# Editing an antibody against ribosome-binding factor A

How does an antibody grip a surface where acidic and basic side chains lie close together and large hydrophobic ones are scarce? This site on bacterial ribosome-binding factor A poses that problem, with arginines, aspartates, histidines and threonines spread across helices, strands and loops.

Target sequence: MMQYRADRLAHELRNEISYIIARELKDPRVGFATITTARVSPDLRHARVFVSVFGPSEQQKETLAALNRAVGFIRRQLSGRLKLRHCPELQFAFDDSIERGAKMDELLAEVNQEQKAADSAATESDSES

Starting antibody Fv: VH: QVQLVQSGAEVKKPGASVKVSCKASGYTFTNYSIHWVRQAPGQGLEWMGRIYPFVGLIKYAPRLQDRVTMTRDTSTSTVYMELSSLRSEDTAVYYCARDDDGGAGGFAYWGQGTTVTVSS VL: DVVMTQSPLSLPVTLGQPASISCKSSQSLDDGPFAALLNWFQQRPGQSPRRLIYEVSNRASGVPDRFSGSGSGTDFTLKISRVEAEDVGVYYCMQSQKWPHTFGQGTRLEIK

A model of the two together, with the target as the first chain:
Amino acid sequence: MMQYRADRLAHELRNEISYIIARELKDPRVGFATITTARVSPDLRHARVFVSVFGPSEQQKETLAALNRAVGFIRRQLSGRLKLRHCPELQFAFDDSIERGAKMDELLAEVNQEQKAADSAATESDSES
Amino acid sequence: QVQLVQSGAEVKKPGASVKVSCKASGYTFTNYSIHWVRQAPGQGLEWMGRIYPFVGLIKYAPRLQDRVTMTRDTSTSTVYMELSSLRSEDTAVYYCARDDDGGAGGFAYWGQGTTVTVSS
Amino acid sequence: DVVMTQSPLSLPVTLGQPASISCKSSQSLDDGPFAALLNWFQQRPGQSPRRLIYEVSNRASGVPDRFSGSGSGTDFTLKISRVEAEDVGVYYCMQSQKWPHTFGQGTRLEIK
Repeated sequence: MMQYRADRLAHELRNEISYIIARELKDPRVGFATITTARVSPDLRHARVFVSVFGPSEQQKETLAALNRAVGFIRRQLSGRLKLRHCPELQFAFDDSIERGAKMDELLAEVNQEQKAADSAATESDSES
Repeated sequence: QVQLVQSGAEVKKPGASVKVSCKASGYTFTNYSIHWVRQAPGQGLEWMGRIYPFVGLIKYAPRLQDRVTMTRDTSTSTVYMELSSLRSEDTAVYYCARDDDGGAGGFAYWGQGTTVTVSS
Repeated sequence: DVVMTQSPLSLPVTLGQPASISCKSSQSLDDGPFAALLNWFQQRPGQSPRRLIYEVSNRASGVPDRFSGSGSGTDFTLKISRVEAEDVGVYYCMQSQKWPHTFGQGTRLEIK
């Protein structure tokens, strides 16, 4: 059994949860979630896992809800992978610094613009108009 | 191992723009936010904003949001901070700093700083 | 914005003696079971800032154990148990709990 300090455990949780989301969950709603940071309480009993979600605001909310519903599965995977005696309770939250609606709409416009440029470009060298 | 290397000093006139670069090495560039912090001569530190390079998510300090632009180039592991409509009060050393794994905003690693002088 | 107020702003200390720096926030930084996001930085003359303490009381890698942090709510303290010559510089507290992140004004530590 490994003993963890809160900052070490936060680092390991970020990396392992990213892996679990990418490889072990089969819910398509989590496919565009990226773990940005994680925090662990000093007593190691709580973890807050921050995510950035690509997509429209309503889909972002659905992805977050799906991640929070999957906490039990994710905790079981983490316990085995990190050899934890007691896995912290997990909660997923949006990154506090993200202004989701406006920023996501801007990102979608950029993606559509990039797709349009790629579709019209015959060569590999210039995707700008 | 983690290293943040910034571009060189700049001298600018009021009304111009400056673009400072911060090249990261020794870690997975897209996994960590980069913050920008500035320090006017003889003054304290002011947080300017943050960029998360994986998807380009940005948060600007409200006081500067109309004049600051942050971008990144993942192929060169470099972030950029551009400040427009420069004023003499923008004379400062500009630092980039990498966030910590613990989600703490702890600024574990700092660049060497870039002096920007705005004078008429 | 959360205003961070440091005292004293100037701190002359005799070599080998303790030093204490106060940092007060205009709003509580309490965060339930999680540590407050209250950080301390050291800036030696001519150098970039260096992280000393994060989450109130955690020493950053490579920081000597003579540095310690404490506090909660709105009141936080950095202590140096035995000041050494290399400790000369300016010390800043910073909160990253709320947007925008904000620094204290700095405390200049000097050997008298």

All structures and binding effects described here are inferred by computation, not measured. Residues are numbered sequentially along each chain, without a standard antibody scheme. Each design is made from and compared with the incumbent, the best design so far.

## Design 1: heavy-chain N to W at position 31, light-chain Y to K at position 54

Heavy-chain N31, in CDR-H1, rests against target R14 and forms a backbone hydrogen bond with it. Light-chain Y54, in the framework, hydrogen-bonds to target D7. What happens with a bulky ring and a positive charge in their places?

Result: The pair is expected to hurt, and the start remains the incumbent. No reliable bound structure emerges, so contacts cannot show which edit is responsible.

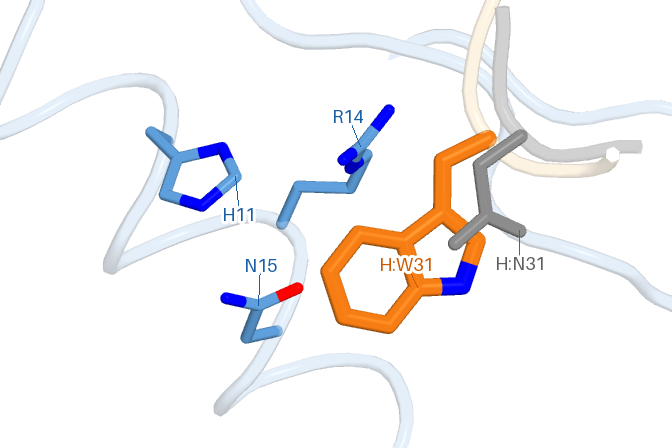
Heavy-chain N to W at position 31 near target H11, R14 and N15, with the old side chain gray, the new one orange and target residues blue. These views use one predicted model apiece and draw its polar contacts as dashes; the description keeps to bonds found in a majority of the models.

## Design 2: heavy-chain Y to T at position 52 and K to R at position 59

In CDR-H2, heavy-chain Y52 lies against target T36, and K59 against target S97. What follows from removing the ring and exchanging one base for another?

Result: Predicted binding is about the same, so neither edit is kept. The antibody shifts, heavy-chain T52 makes no lasting contact, and R59 touches target D96 and S97, forming a salt bridge with D96. The new bridge may offset the lost packing.

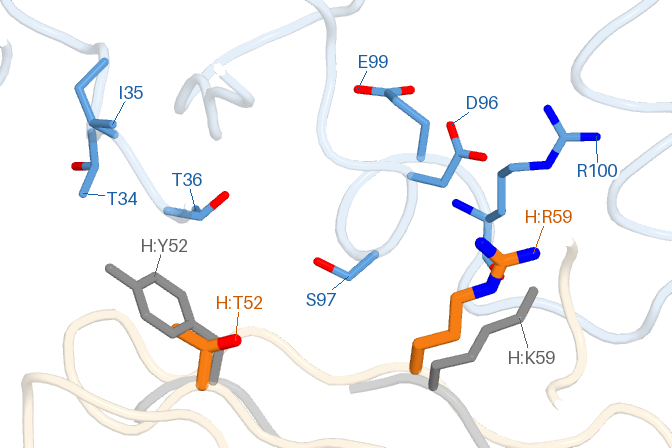
Heavy-chain Y to T at position 52 and K to R at position 59, near target T36, D96 and S97.

## Design 3: light-chain Y to E at position 54

Light-chain Y54 hydrogen-bonds to target D7. How does an acid fare in its place?

Result: The prediction is essentially level, and the incumbent stays. Light-chain E54 sits near the like-charged target D7 in an altered pose. That adjustment may soften the repulsion, and the tyrosine's hydrogen bond appears dispensable.

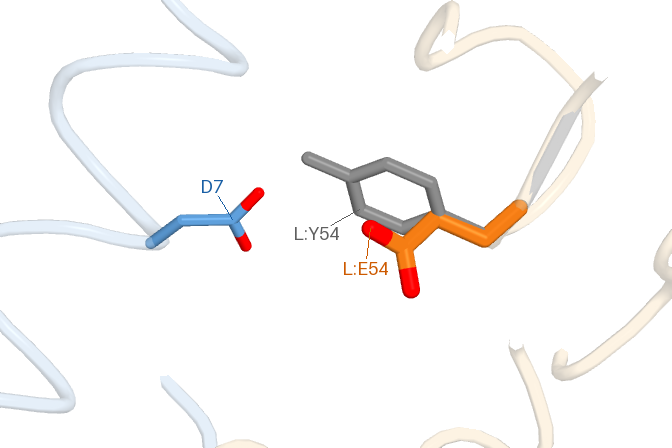
Light-chain Y to E at position 54 beside target D7, with the old binder overlaid on the new pose.

## Design 4: heavy-chain G to E at position 102

Heavy-chain G102, in CDR-H3, only grazes target A10, A38 and R39. What does a charged side chain do here?

Result: Little change is predicted, and the edit is dropped. Heavy-chain E102 merely brushes target D7. As the antibody moves, light-chain E55 nears that same acid, heavy-chain D101 loses its hydrogen bond to target H11, and light-chain W99 stops packing against target D96. These contacts do not explain the even outcome.

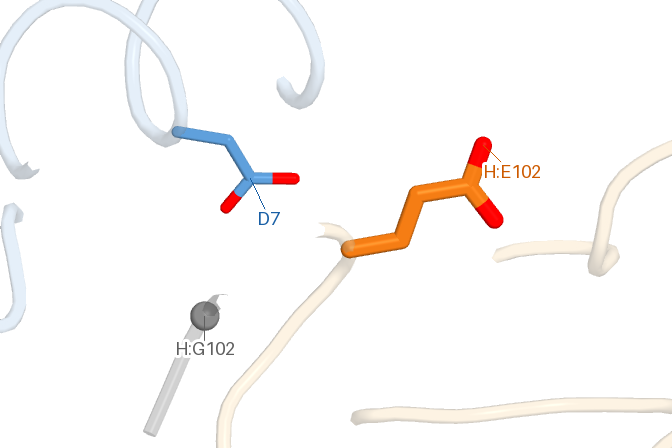
Heavy-chain G to E at position 102 beside target D7, with the old binder overlaid on the new pose.

## Design 5: heavy-chain G to I at position 102, light-chain P to T at position 33

Heavy-chain G102 skims the target, while light-chain P33, in CDR-L1, sits against target H46. How do the loops respond to branched side chains?

Result: This design comes out far behind in the prediction and is set aside, with no dependable pose to inspect. Replacing either glycine or proline can change a loop's preferred shape, but the two effects cannot be separated here.

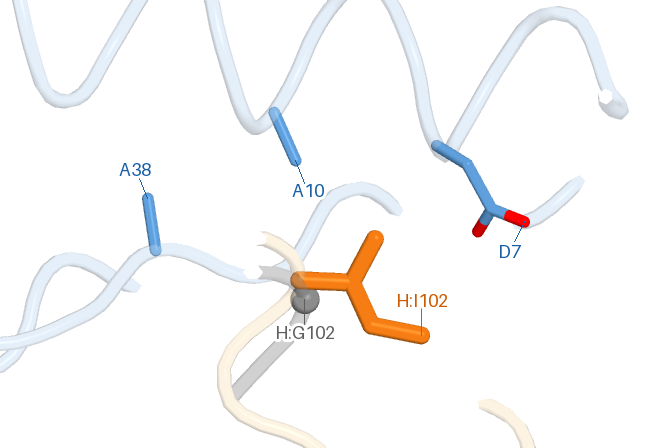
Heavy-chain G to I at position 102, near target D7, A10 and A38.

## Design 6: heavy-chain V to L at position 55, light-chain D to W at position 31

Heavy-chain V55, in CDR-H2, lightly touches target S52. Light-chain D31, in CDR-L1, forms salt bridges with target R39 and R48. What do larger, hydrophobic replacements bring?

Result: The predicted loss is large, and the incumbent holds. The binding arrangement is uncertain. Removing the acid that pairs with the arginines is a plausible cause, though the leucine may contribute.

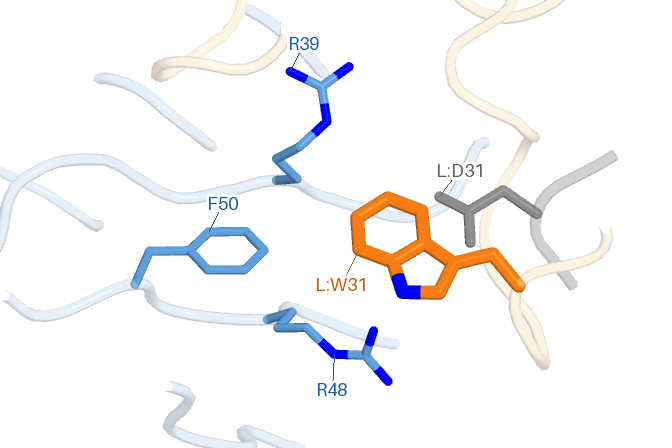
Light-chain D to W at position 31, near target R39, R48 and F50.

## Design 7: light-chain P to W at position 33 and F to I at position 34

Light-chain P33 contacts target H46, and its neighbor F34 spreads over target R39, V40, S41, H46, A47 and R48. What if the aromatic side chain comes one position earlier?

Result: The design is expected to be a much weaker binder and is discarded. It cannot be placed on the target with confidence. Isoleucine may cover this patch less well than a flat ring, and losing proline may reshape the loop.

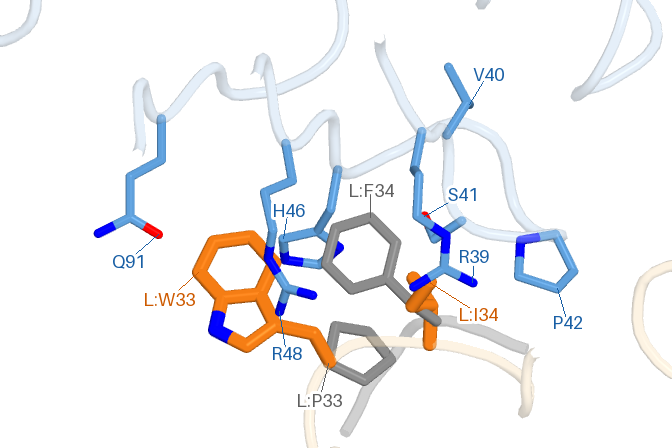
Light-chain P to W at position 33 and F to I at position 34, overlaid on the earlier pose near target R39, H46 and R48.

## Design 8: heavy-chain V to I at position 55

Heavy-chain V55 makes only glancing contact with target S52. Does one more carbon matter?

Result: The edit is predicted to boost binding, and this design becomes the incumbent. The pose adjusts, and heavy-chain I55 brushes target T34 as well as S52. Better filling of space is plausible, although such light contacts explain little.

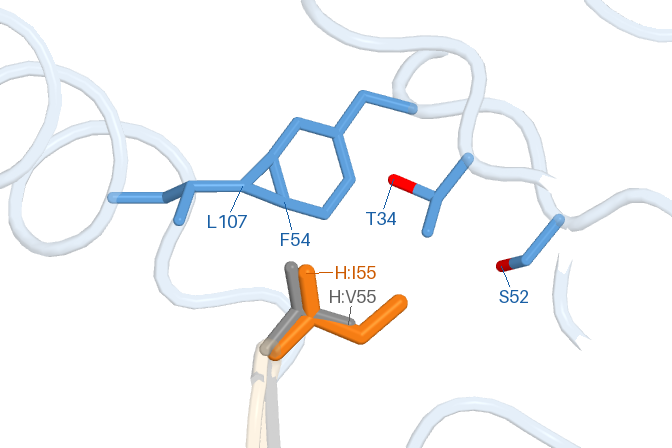
Heavy-chain V to I at position 55 near target T34 and S52, with the old binder overlaid on the new pose.

## Design 9: heavy-chain N to D at position 31 and G to W at position 102

Heavy-chain N31 has a backbone hydrogen bond with target R14, while heavy-chain G102 grazes target A10, T37, A38 and R39. What do an acid and a large ring change?

Result: The prediction is roughly a tie, so neither edit carries forward. Heavy-chain D31 keeps the hydrogen bond and adds a salt bridge to target R14. Heavy-chain W102 lies against target D7 and H11, and heavy-chain K59 reaches target D96. The costs of shedding water and restricting the loop may cancel these additions.

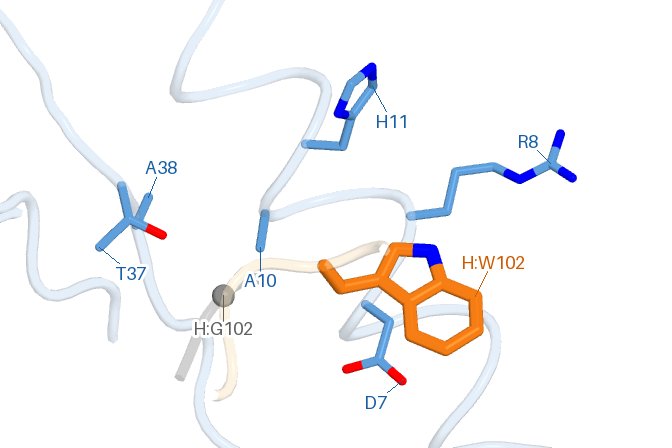
Heavy-chain G to W at position 102, near target D7, A10 and H11.

## Design 10: heavy-chain R to E at position 50, light-chain S to T at position 61

Heavy-chain R50, in CDR-H2, forms a salt bridge with target D95. Light-chain S61, in CDR-L2, has no persistent target contact. How does a charge reversal combine with a conservative edit?

Result: Together they are predicted to diminish binding, and both are dropped. The antibody shifts, and neither new residue holds a target contact. The lost salt bridge is the likelier cause, though it is not tested alone.

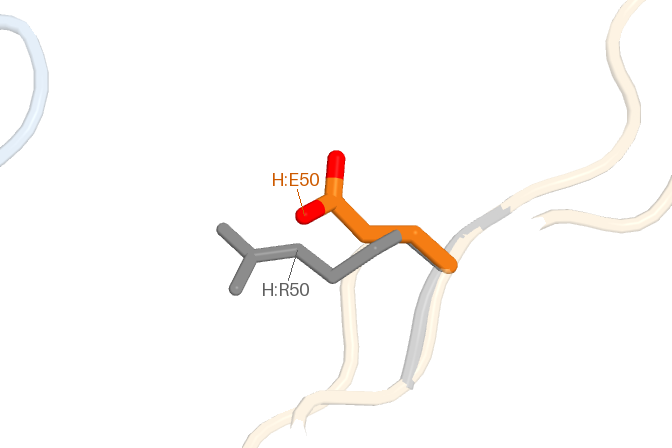
Heavy-chain R to E at position 50, with the old binder overlaid on the new pose.

## Design 11: heavy-chain Y to F at position 52, light-chain W to G at position 99

In the incumbent, heavy-chain Y52 rests on target T36 and hydrogen-bonds to target R14. Light-chain W99, in CDR-L3, now has no stable target contact. What comes of removing a hydroxyl and an entire side chain?

Result: This is a predicted gain, and both edits enter the incumbent. In a shifted pose, heavy-chain F52 still rests on target T36, while light-chain G99 makes no lasting contact. The contacts do not account for the gain, though either trimming might let the antibody settle better.

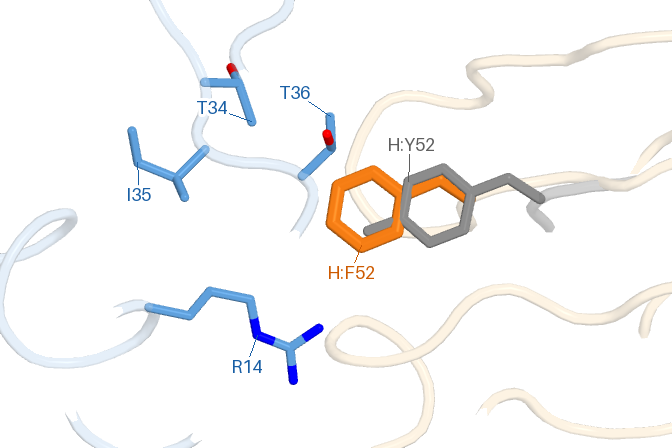
Heavy-chain Y to F at position 52, near target R14, T34 and T36.

## Design 12: heavy-chain S to Y at position 33, light-chain Y to W at position 54

Heavy-chain S33, in CDR-H1, does not consistently reach the target. Light-chain Y54 hydrogen-bonds to target D7. What is the effect of enlarging both?

Result: The design comes out ahead in the prediction and takes over as incumbent. Heavy-chain Y33 lies against target T37 and hydrogen-bonds to D95 and S97, while light-chain W54 leans on target D7. The pose moves, costing heavy-chain G103 a backbone hydrogen bond to target T37. The tyrosine's reach is an appealing explanation, but the tryptophan may share the credit.

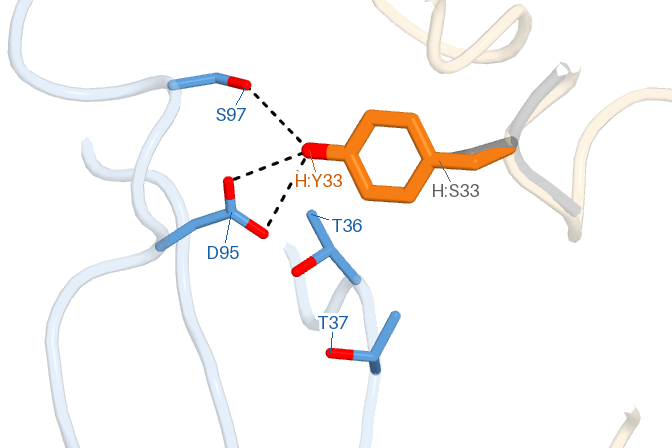
Heavy-chain S to Y at position 33, near target T37, D95 and S97.

## Design 13: heavy-chain D to K at position 101, light-chain D to A at position 31

Heavy-chain D101, in CDR-H3, sits against target H11, and light-chain D31 pairs with target R39 and R48. How does the antibody fare without these acids?

Result: It is expected to be a weaker binder, so the incumbent stands. Heavy-chain K101 has no steady partner, and light-chain A31 scarcely reaches target R39. The pose changes, heavy-chain Y32 loses its hydrogen bond to target H11, and heavy-chain R50 and L57 lose contacts with target S97. A poorer charge match probably contributes, though neither edit is isolated.

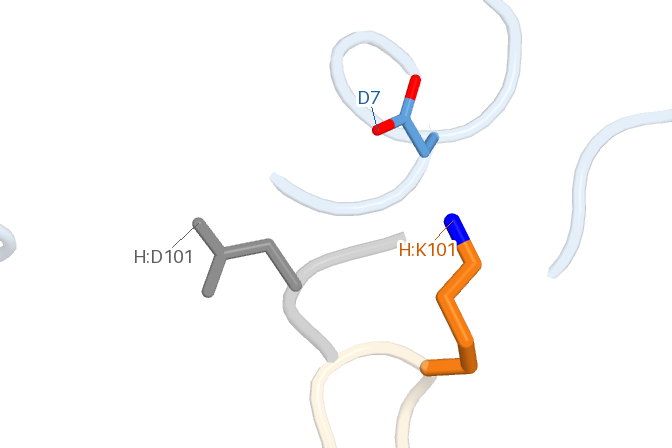
Heavy-chain D to K at position 101 near target D7, with the old binder overlaid on the new pose.

## Design 14: heavy-chain N to M at position 31 and F to L at position 54

Heavy-chain N31 makes its backbone hydrogen bond with target R14, and heavy-chain F54 covers target T34. How do methionine and leucine compare?

Result: No clear difference is predicted, and the incumbent is retained. Heavy-chain M31 preserves the backbone bond, while L54 only skims target T34. Neither original side chain appears essential in this setting.

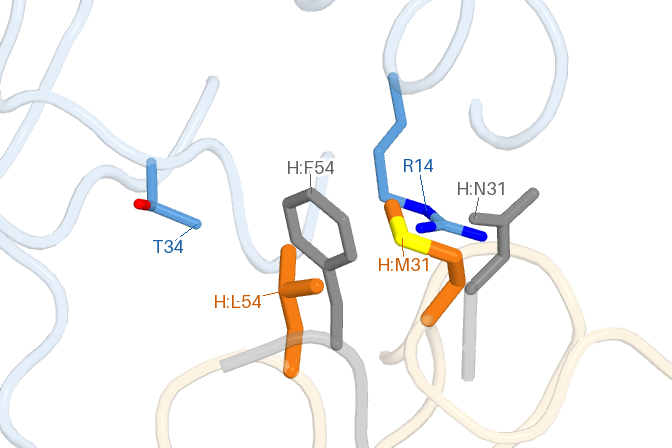
Heavy-chain N to M at position 31 and F to L at position 54, near target R14 and T34.

## The final design

Design 12 is the best overall and is expected to be a much stronger binder than the start, with a confidently modelled interface. Its heavy-chain edits are S to Y at position 33, Y to F at position 52 and V to I at position 55. Its light-chain edits are Y to W at position 54 and W to G at position 99.

Final sequences: VH: QVQLVQSGAEVKKPGASVKVSCKASGYTFTNYYIHWVRQAPGQGLEWMGRIFPFIGLIKYAPRLQDRVTMTRDTSTSTVYMELSSLRSEDTAVYYCARDDDGGAGGFAYWGQGTTVTVSS VL: DVVMTQSPLSLPVTLGQPASISCKSSQSLDDGPFAALLNWFQQRPGQSPRRLIWEVSNRASGVPDRFSGSGSGTDFTLKISRVEAEDVGVYYCMQSQKGPHTFGQGTRLEIK

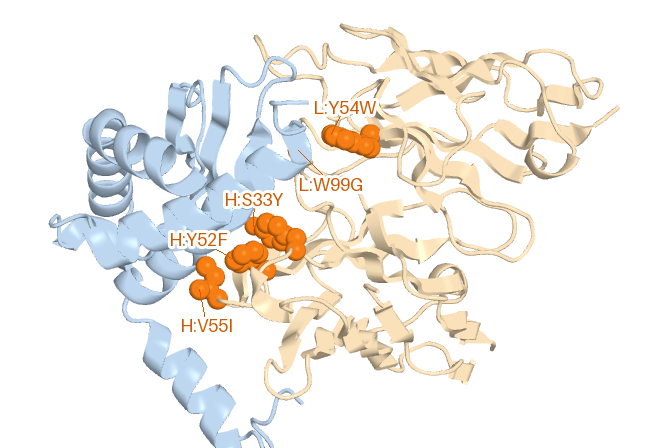
The final complex, with the target pale blue, the binder pale orange and side chains that differ from the start as orange spheres.

## What this target wants

The predictions favor matching charge locally. Acids at light-chain 31 and 55 meet target R39, with the former also reaching R48. Bases at heavy-chain 50 and 59 meet target D95 and D96, respectively.

They also favor rings and hydrophobic side chains along the target's strands. Light-chain P33 and F34 cover the patch around target H46, heavy-chain F52 and I55 lie on target T36 and T34, and heavy-chain Y33 combines packing with hydrogen bonds. Light-chain W54 and G99 belong to the favored set too, although of the retained edits only heavy-chain I55 is tested alone.

The predictions argue against removing the acid at light-chain 31, reversing the charge at heavy-chain 50 or 101, or disturbing light-chain P33 and F34, with each warning resting on paired edits. Heavy-chain 31 and 102 tolerate some replacements, but extra contacts there bring no predicted gain.